Side-chain replacements in a minibinder against aspartate ammonia-lyase

The target was a bacterial protein annotated as aspartate ammonia-lyase, possibly a single domain of it.

Target sequence: MISKTTLLGAAGEHYVMAQLLTRGLIAALAPQGVPNLDIVVSDIEGRRQFGVQVKSRQNRGSDGGWHMGEKHETIAAPSLFYCFVDFGDIGETVPVCYILPSETVAKVIRETHQAWLSRPGRLGQVRNNSKLRRLVPDYSSAYAPDPPVYALGWLDPYREAWHLLPSPDDASD

The site consisted largely of loops rich in arginine and other polar residues, bordered by strands and helices. The binder was a helical protein of 78 residues.

Starting binder: QEEELETPKEILEAVRRIRKSGKYSPEDIAYIIFNFAQHATVGEKLYELFEKNADNKKIVEKILDIMEKELLKLIKKQ

Here is the predicted structure of the unmutated complex.
């Protein structure tokens, strides 16, 4: 039986494919089972190729973020990007995409988890070094590195930031 | 941004609110499991099970049962 979370993930991949195609890029889904890469992208002339990993959410849950894992602290390459899709209220709102280099995502996930690990809990509770991570638009003070650089607004530069993706013009430089 | 679920008591209250409401939002449950896993290693396996079975109410209810039992143990250790 296919779960609703699997369908939302597929919807996100197809939405991002459509966004890339309307921007003049060739986009294809990676073969099933390929880890850490959902979409292979090329410009129409074949001069630049890159990969996109898609993470999807809808307007539910309390932190507004996307599920990640420990592995995302180390998945980093100049040609690999994330697109975080916020579908909002399904069928009522237009999805919002946040485009980030994988190196940026790896840094954020690593730094916020390490900040959290380095601190005692609010009530002194034992913290388990879990392999689960989240990418969120407003990391609480418990996850804030020193200095605190991932508070609310840190994702704004990446909102609809399709221009961060490699282009043939960058290659001619 | 919404309230953090940091302590076992806060997480337990969130589990109980979802059960009382009967509205099993996958994002809400994923967030609860994320915070639970920061207290108990079994939470990672519960997340894997949830990811594959988010629409199966019987399995989701079992996941919530396991978290509740473990959270109660953690609270009693204090």
């Amino acid at each position: 039986m296919i779960s609703k979370t699997t369908l939302l993930g597929a919807a996100g991949e197809h939405y991002v494919m459509a966004q890339l195609l309307t921007r003049g890029l060739i986009a294809a889904l990676a073969p099933q089972g390929v880890p850490n890469l959902d979409i292979v992208v090329s410009d129409i002339e074949g001069r630049r190729q890159f990969g996109v990993q898609v993470k999807s959410r809808q307007n539910r849950g309390s932190d507004g973020g996307w599920h990640m894992g420990e592995k995302h602290e180390t998945i980093a390459a100049p040609s690999l990007f994330y697109c975080f899709v916020d579908f909002g209220d399904i069928g009522e709102t237009v999805p919002v995409c946040y485009i980030l280099p994988s190196e940026t995502v790896a840094k954020v996930i690593r730094e916020t988890h390490q900040a959290w690990l380095s601190r005692p809990g609010r009530l002194g509770q034992v913290r388990n070094n879990s392999k689960l991570r989240r990418l969120v638009p407003d990391y609480s003070s418990a996850y804030a590195p020193d200095p605190p650089v991932y508070a609310l607004g840190w994702l704004d530069p990446y909102r609809e930031a399709w221009h961060l993706l490699p282009s043939p013009d960058d290659a001619s430089d | 941004q919404e309230e953090e679920l940091e302590t076992p008591k806060e997480i337990l209250e969130a589990v109980r609110r979802i059960r009382k409401s009967g509205k099993y939002s996958p994002e809400d449950i994923a967030y609860i499991i994320f915070n639970f896993a920061q207290h108990a290693t079994v939470g990672e396996k519960l997340y894997e099970l949830f990811e594959k079975n988010a629409d199966n109410k019987k399995i989701v209810e079992k996941i919530l049962d396991i978290m509740e039992k473990e959270l109660l143990k953690l609270i009693k250790k204090q």

Initially, the binder's acidic N-terminal region met target R122 and R127, its second helix ran from target R60 across L132 and R134 to N128, and its third helix lay against target H67 and K131. All complexes were modeled, so structures and binding outcomes alike are predictions rather than measurements.

Design 1. T41→P with E44→D ranked higher than the starting binder and became the current lead. Both sat in helix 3. Proline rested against target N128, which threonine had only grazed. Aspartate kept glutamate's hydrogen bond to the target K131 backbone and added packing and a hydrogen bond with S130. Either replacement may have improved the fit to this loop.

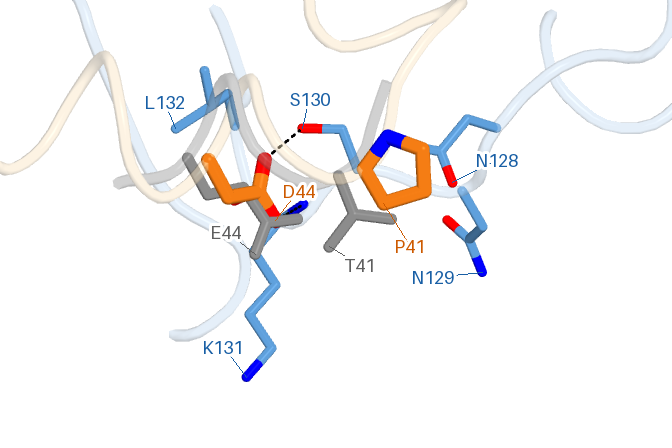
T41→P and E44→D beside target N128, S130 and K131, with old side chains gray, new ones orange and target residues blue. Throughout, dashed lines are the polar contacts of just the one model drawn; only those that persist from model to model count as bonds in the text.

Design 2. E6→V with E27→G scored far below the current lead. In the binder's N-terminal loop, E6 had formed salt bridges with target R122 and R127, whereas valine offered only packing. In helix 2, glycine gave up a salt bridge to target R57 and packing on R60. The binder shifted, and new polar contacts from its E4 apparently did not compensate.

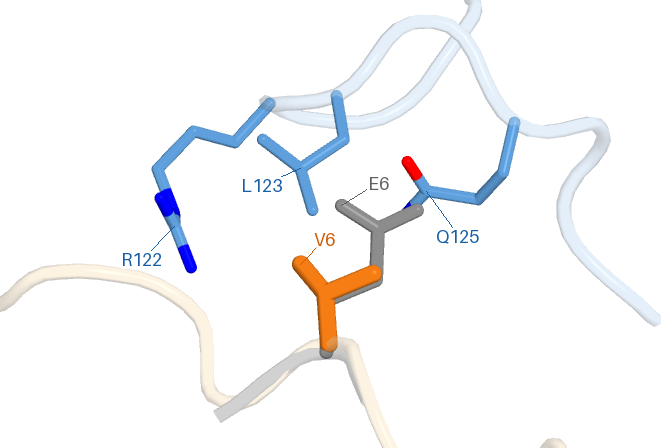
E6→V near target R122, L123 and Q125, with the old binder overlaid on the new pose.

Design 3. E4→Y with F34→L was strongly disfavored by the calculation. Binder loop residue E4 had paired with target R122, and F34 in helix 2 had packed against target L132, R133, R134 and Y143. The new binder could not be placed reliably, so there were no new contacts to show whether losing the charge or the ring mattered more.

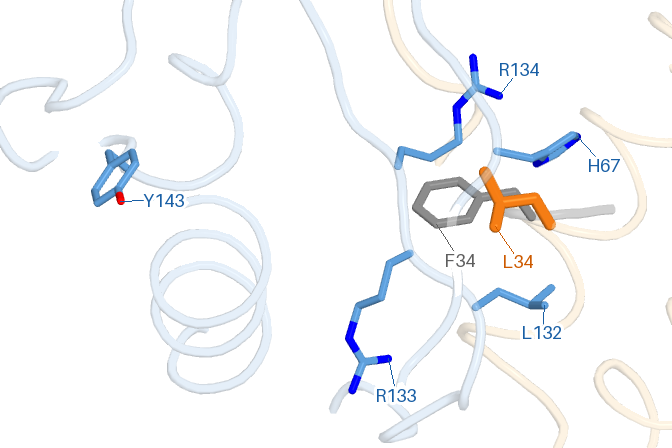
F34→L with target H67, L132, R133, R134 and Y143.

Design 4. With V15→I and F34→Y, predicted affinity rose, and both were carried forward. Tyrosine kept the ring against target L132, R133 and R134, touching H67 in place of Y143. Binder position 15, in helix 1, made no consistent target contact with either side chain. That made tyrosine the likelier cause, although isoleucine could have helped the binder's own packing.

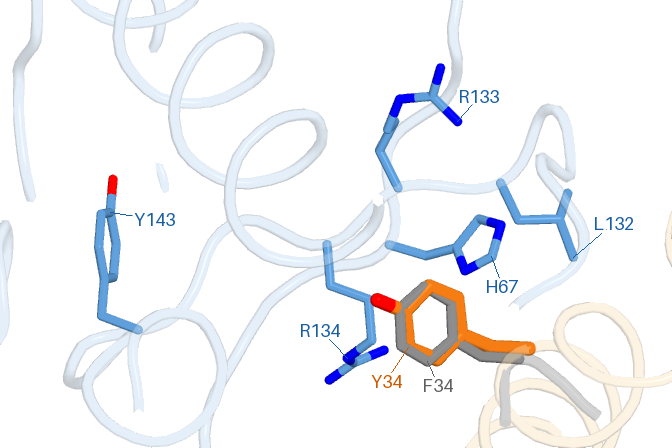
F34→Y among target H67, L132, R133, R134 and Y143.

Design 5. Y34→E with D55→G ranked far lower. Glutamate gained a salt bridge to target R134 and a hydrogen bond to H67 but lost the packing on R133. Glycine removed a binder loop's hydrogen bonds to the target S3 and K4 backbone. A charge pair may have been a poor substitute for a broad ring, though the lost loop contacts could also explain the drop.

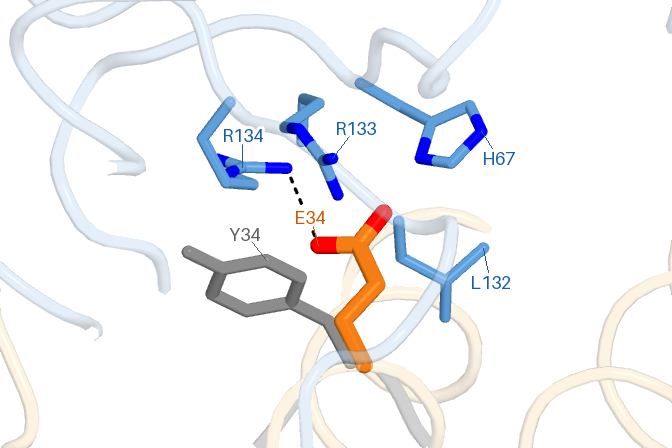
Y34→E facing target H67, L132, R133 and R134.

Design 6. After E6→Y and Q38→Y, predicted affinity fell sharply. Binder Y38, late in helix 2, kept its contacts with target W116 and N128 and added hydrogen bonds to H113 and the L132 backbone. Binder Y6 hydrogen-bonded to target S141 but could not form salt bridges with R122 and R127, and binder E4 also lost its pairing with R122. The missing charge pairs plausibly outweighed the additions.

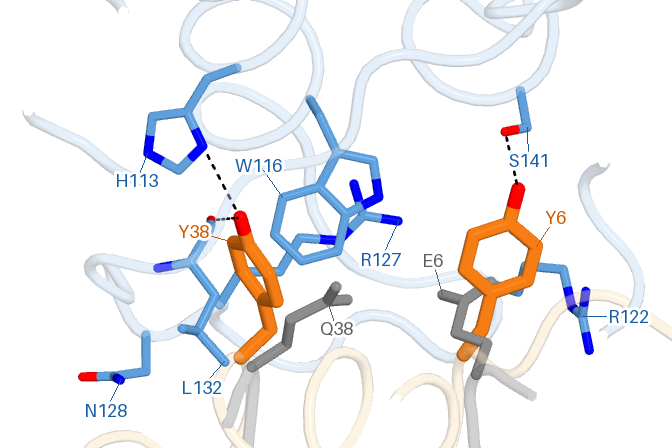
E6→Y and Q38→Y with target H113, W116, R122, R127 and S141.

Design 7. E4→D with D44→T scored far below the current lead. The shorter acid at binder position 4 still paired with target R122. Threonine, however, only brushed target K131 and lost the hydrogen bond to its backbone. Binder A37 and Q38 also lost their backbone hydrogen bonds to target N128, suggesting that the hold on this whole loop had loosened.

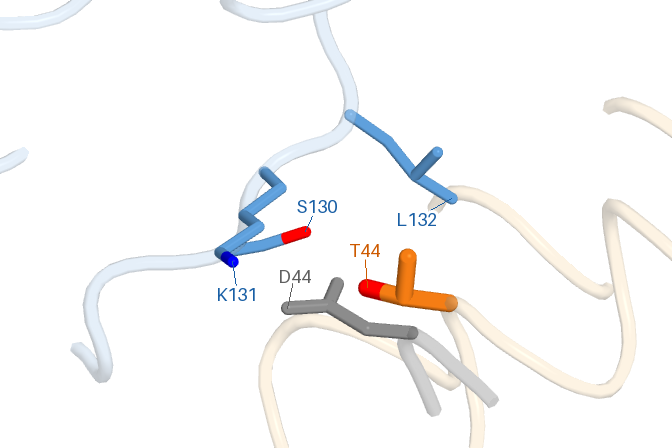
D44→T beside target S130, K131 and L132.

Design 8. Y31→R with A40→S was heavily disfavored. In helix 2, arginine lay against target S62, D63 and R134 as tyrosine had, adding a hydrogen bond to S62. Binder loop position 40 scarcely reached target N128 either way, but neighboring binder P41 lost its packing there. A flexible cation may have suited the surface beside R134 less well than a flat ring.

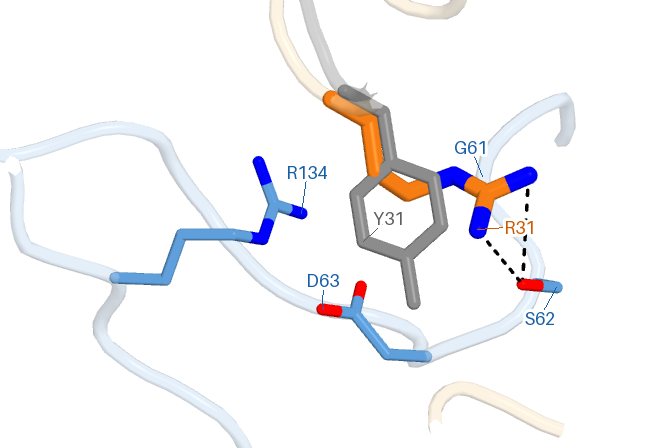
Y31→R against target S62, D63 and R134.

Design 9. D44→W with Y47→E ranked much lower. These helix 3 positions had contacted target S130 and K131, and H67 and L132, respectively. No dependable model of the new complex emerged. Tryptophan may have been too bulky for the loop, or glutamate too polar to cover leucine, but neither idea could be checked.

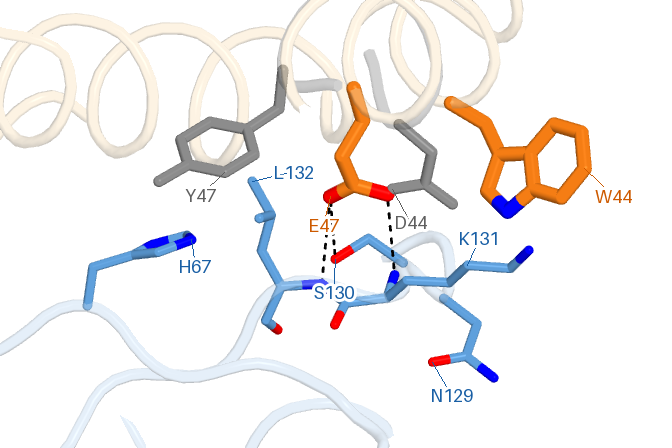
D44→W and Y47→E with target H67, S130, K131 and L132.

Design 10. D28→Y with H39→W was favored by the calculation and became the current lead. Both lay in helix 2. Tyrosine traded a salt bridge to target R60 for packing on G61 and S62, where glycine leaves the backbone accessible to a ring. Tryptophan kept histidine's contact with target Q125 and extended to L123. Either larger surface could have supplied the gain.

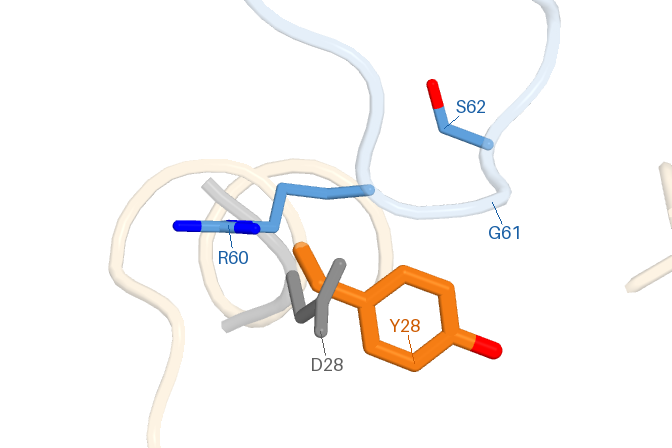
D28→Y alongside target R60, G61 and S62.

Design 11. E2→P with E27→D left predicted affinity about unchanged, and neither was kept. Proline, near the binder's N-terminus, lost most of the contact with target D63. Aspartate exchanged packing on target L8 for hydrogen bonds with H67. These changes either mattered little or offset each other.

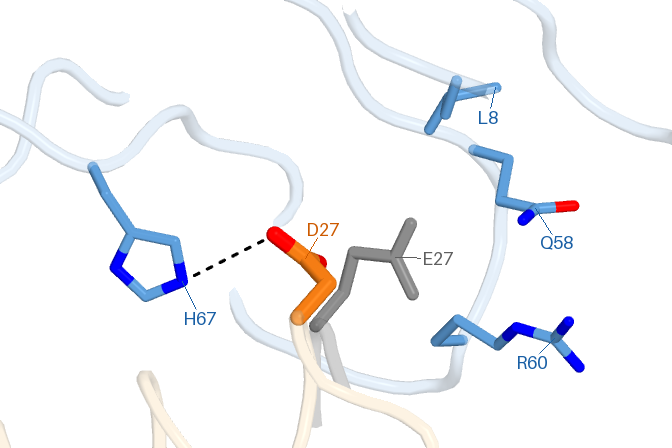
E27→D near target L8, Q58, R60 and H67.

Design 12. E27→D with A30→G ranked about level with the current lead, which stayed in place. Aspartate again hydrogen-bonded to target H67, while binder position 30 in helix 2 only skimmed that residue before and after. This second tie suggested that the new hydrogen bonds brought little net benefit.

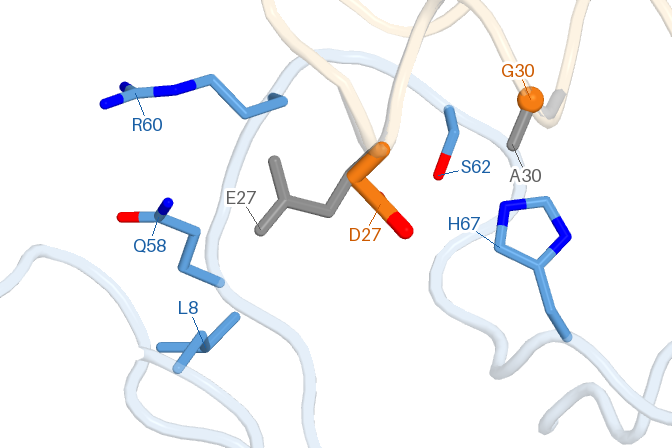
E27→D and A30→G with target L8, S62 and H67.

Design 13. With Y31→H and A54→G, predicted affinity fell steeply. Histidine kept tyrosine's target neighbors, S62, D63 and R134, and added a hydrogen bond to D63. Glycine lost only a faint contact with target T5. The contacts did not explain so large a fall, though a smaller ring or a more flexible binder loop might have contributed.

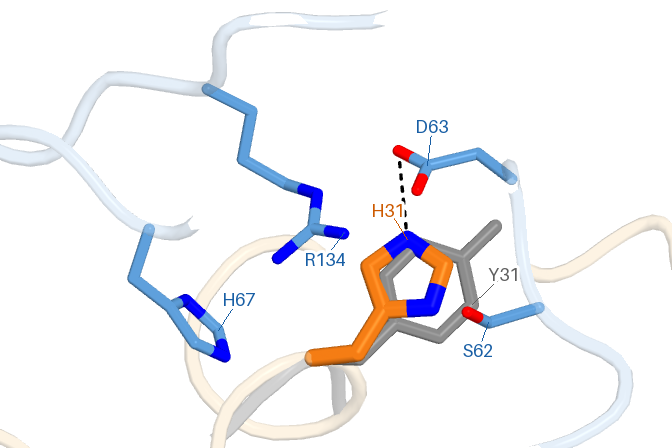
Y31→H among target S62, D63, H67 and R134.

Design 14. E2→G with E6→S scored below the current lead. Glycine no longer packed against target D63. Serine still touched and hydrogen-bonded to target R122 but lost the salt bridges to R122 and R127 and the hydrogen bond to Q125. As with valine and tyrosine, a neutral side chain seemed unable to stand in for the acid.

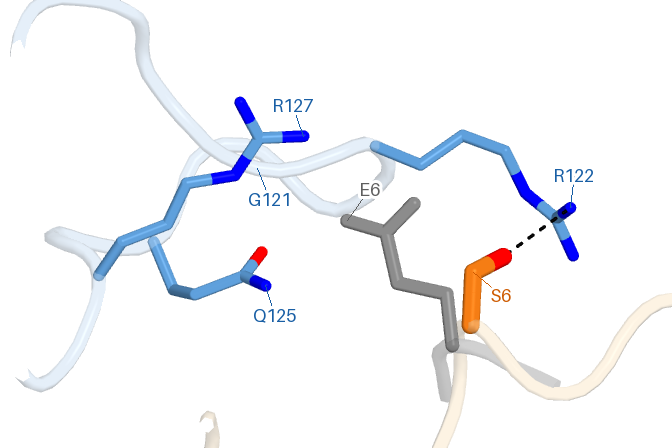
E6→S beside target G121, R122, Q125 and R127.

Design 15. E27→L with Q38→M ranked lower. Leucine lost the packing on target L8, while its backbone hydrogen-bonded to H67. Methionine kept the contact with target W116 and the backbone bond with N128, and reached S130, but lost glutamine's hydrogen bond to Q125. The amide may have suited this polar edge better, although neither replacement was tried alone.

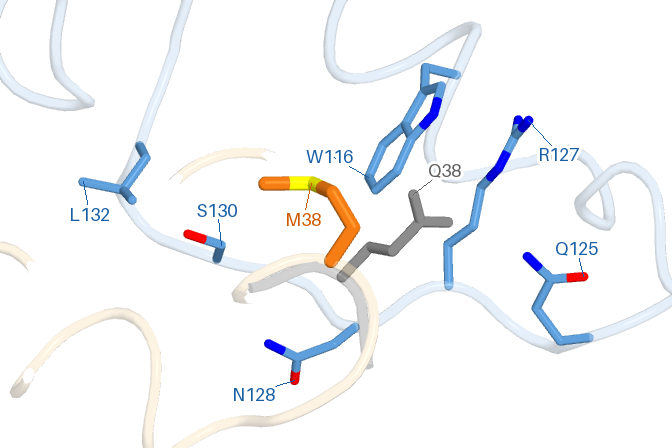
Q38→M with target W116, Q125, N128 and S130.

Design 10 was the best overall, ranking far above the start with a confidently predicted interface. It carried T41→P, E44→D, V15→I, F34→Y, D28→Y and H39→W.

Final binder: QEEELETPKEILEAIRRIRKSGKYSPEYIAYIIYNFAQWAPVGDKLYELFEKNADNKKIVEKILDIMEKELLKLIKKQ

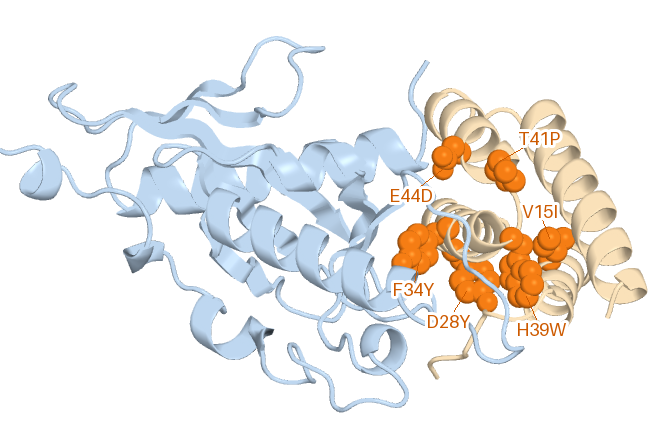
The final complex, with the target pale blue, the binder pale orange and side chains that differ from the start as orange spheres.

Against this target, the predictions favored an aromatic binder face flanked by acids. Binder Y31 and Y34 covered the surface around target R134, with Y28 on target G61 and S62, W39 on target L123 and Q125, and Y47 on target L132. On one flank, binder E6, supported by E4 and E10, met the target's R122 and R127 patch. On the other, a short acid at binder position 44 held the target K131 backbone, while the backbone of binder A37 and Q38 bonded to target N128. Binder position 27 accepted either acid.

The calculation disfavored designs that removed the charge at binder positions 6 or 44, or put smaller or charged side chains in place of the rings at 31, 34 or 47. Extra hydrogen bonds or salt bridges did not reliably raise predicted affinity. Because replacements always came in pairs, these preferences for individual positions remain inferences.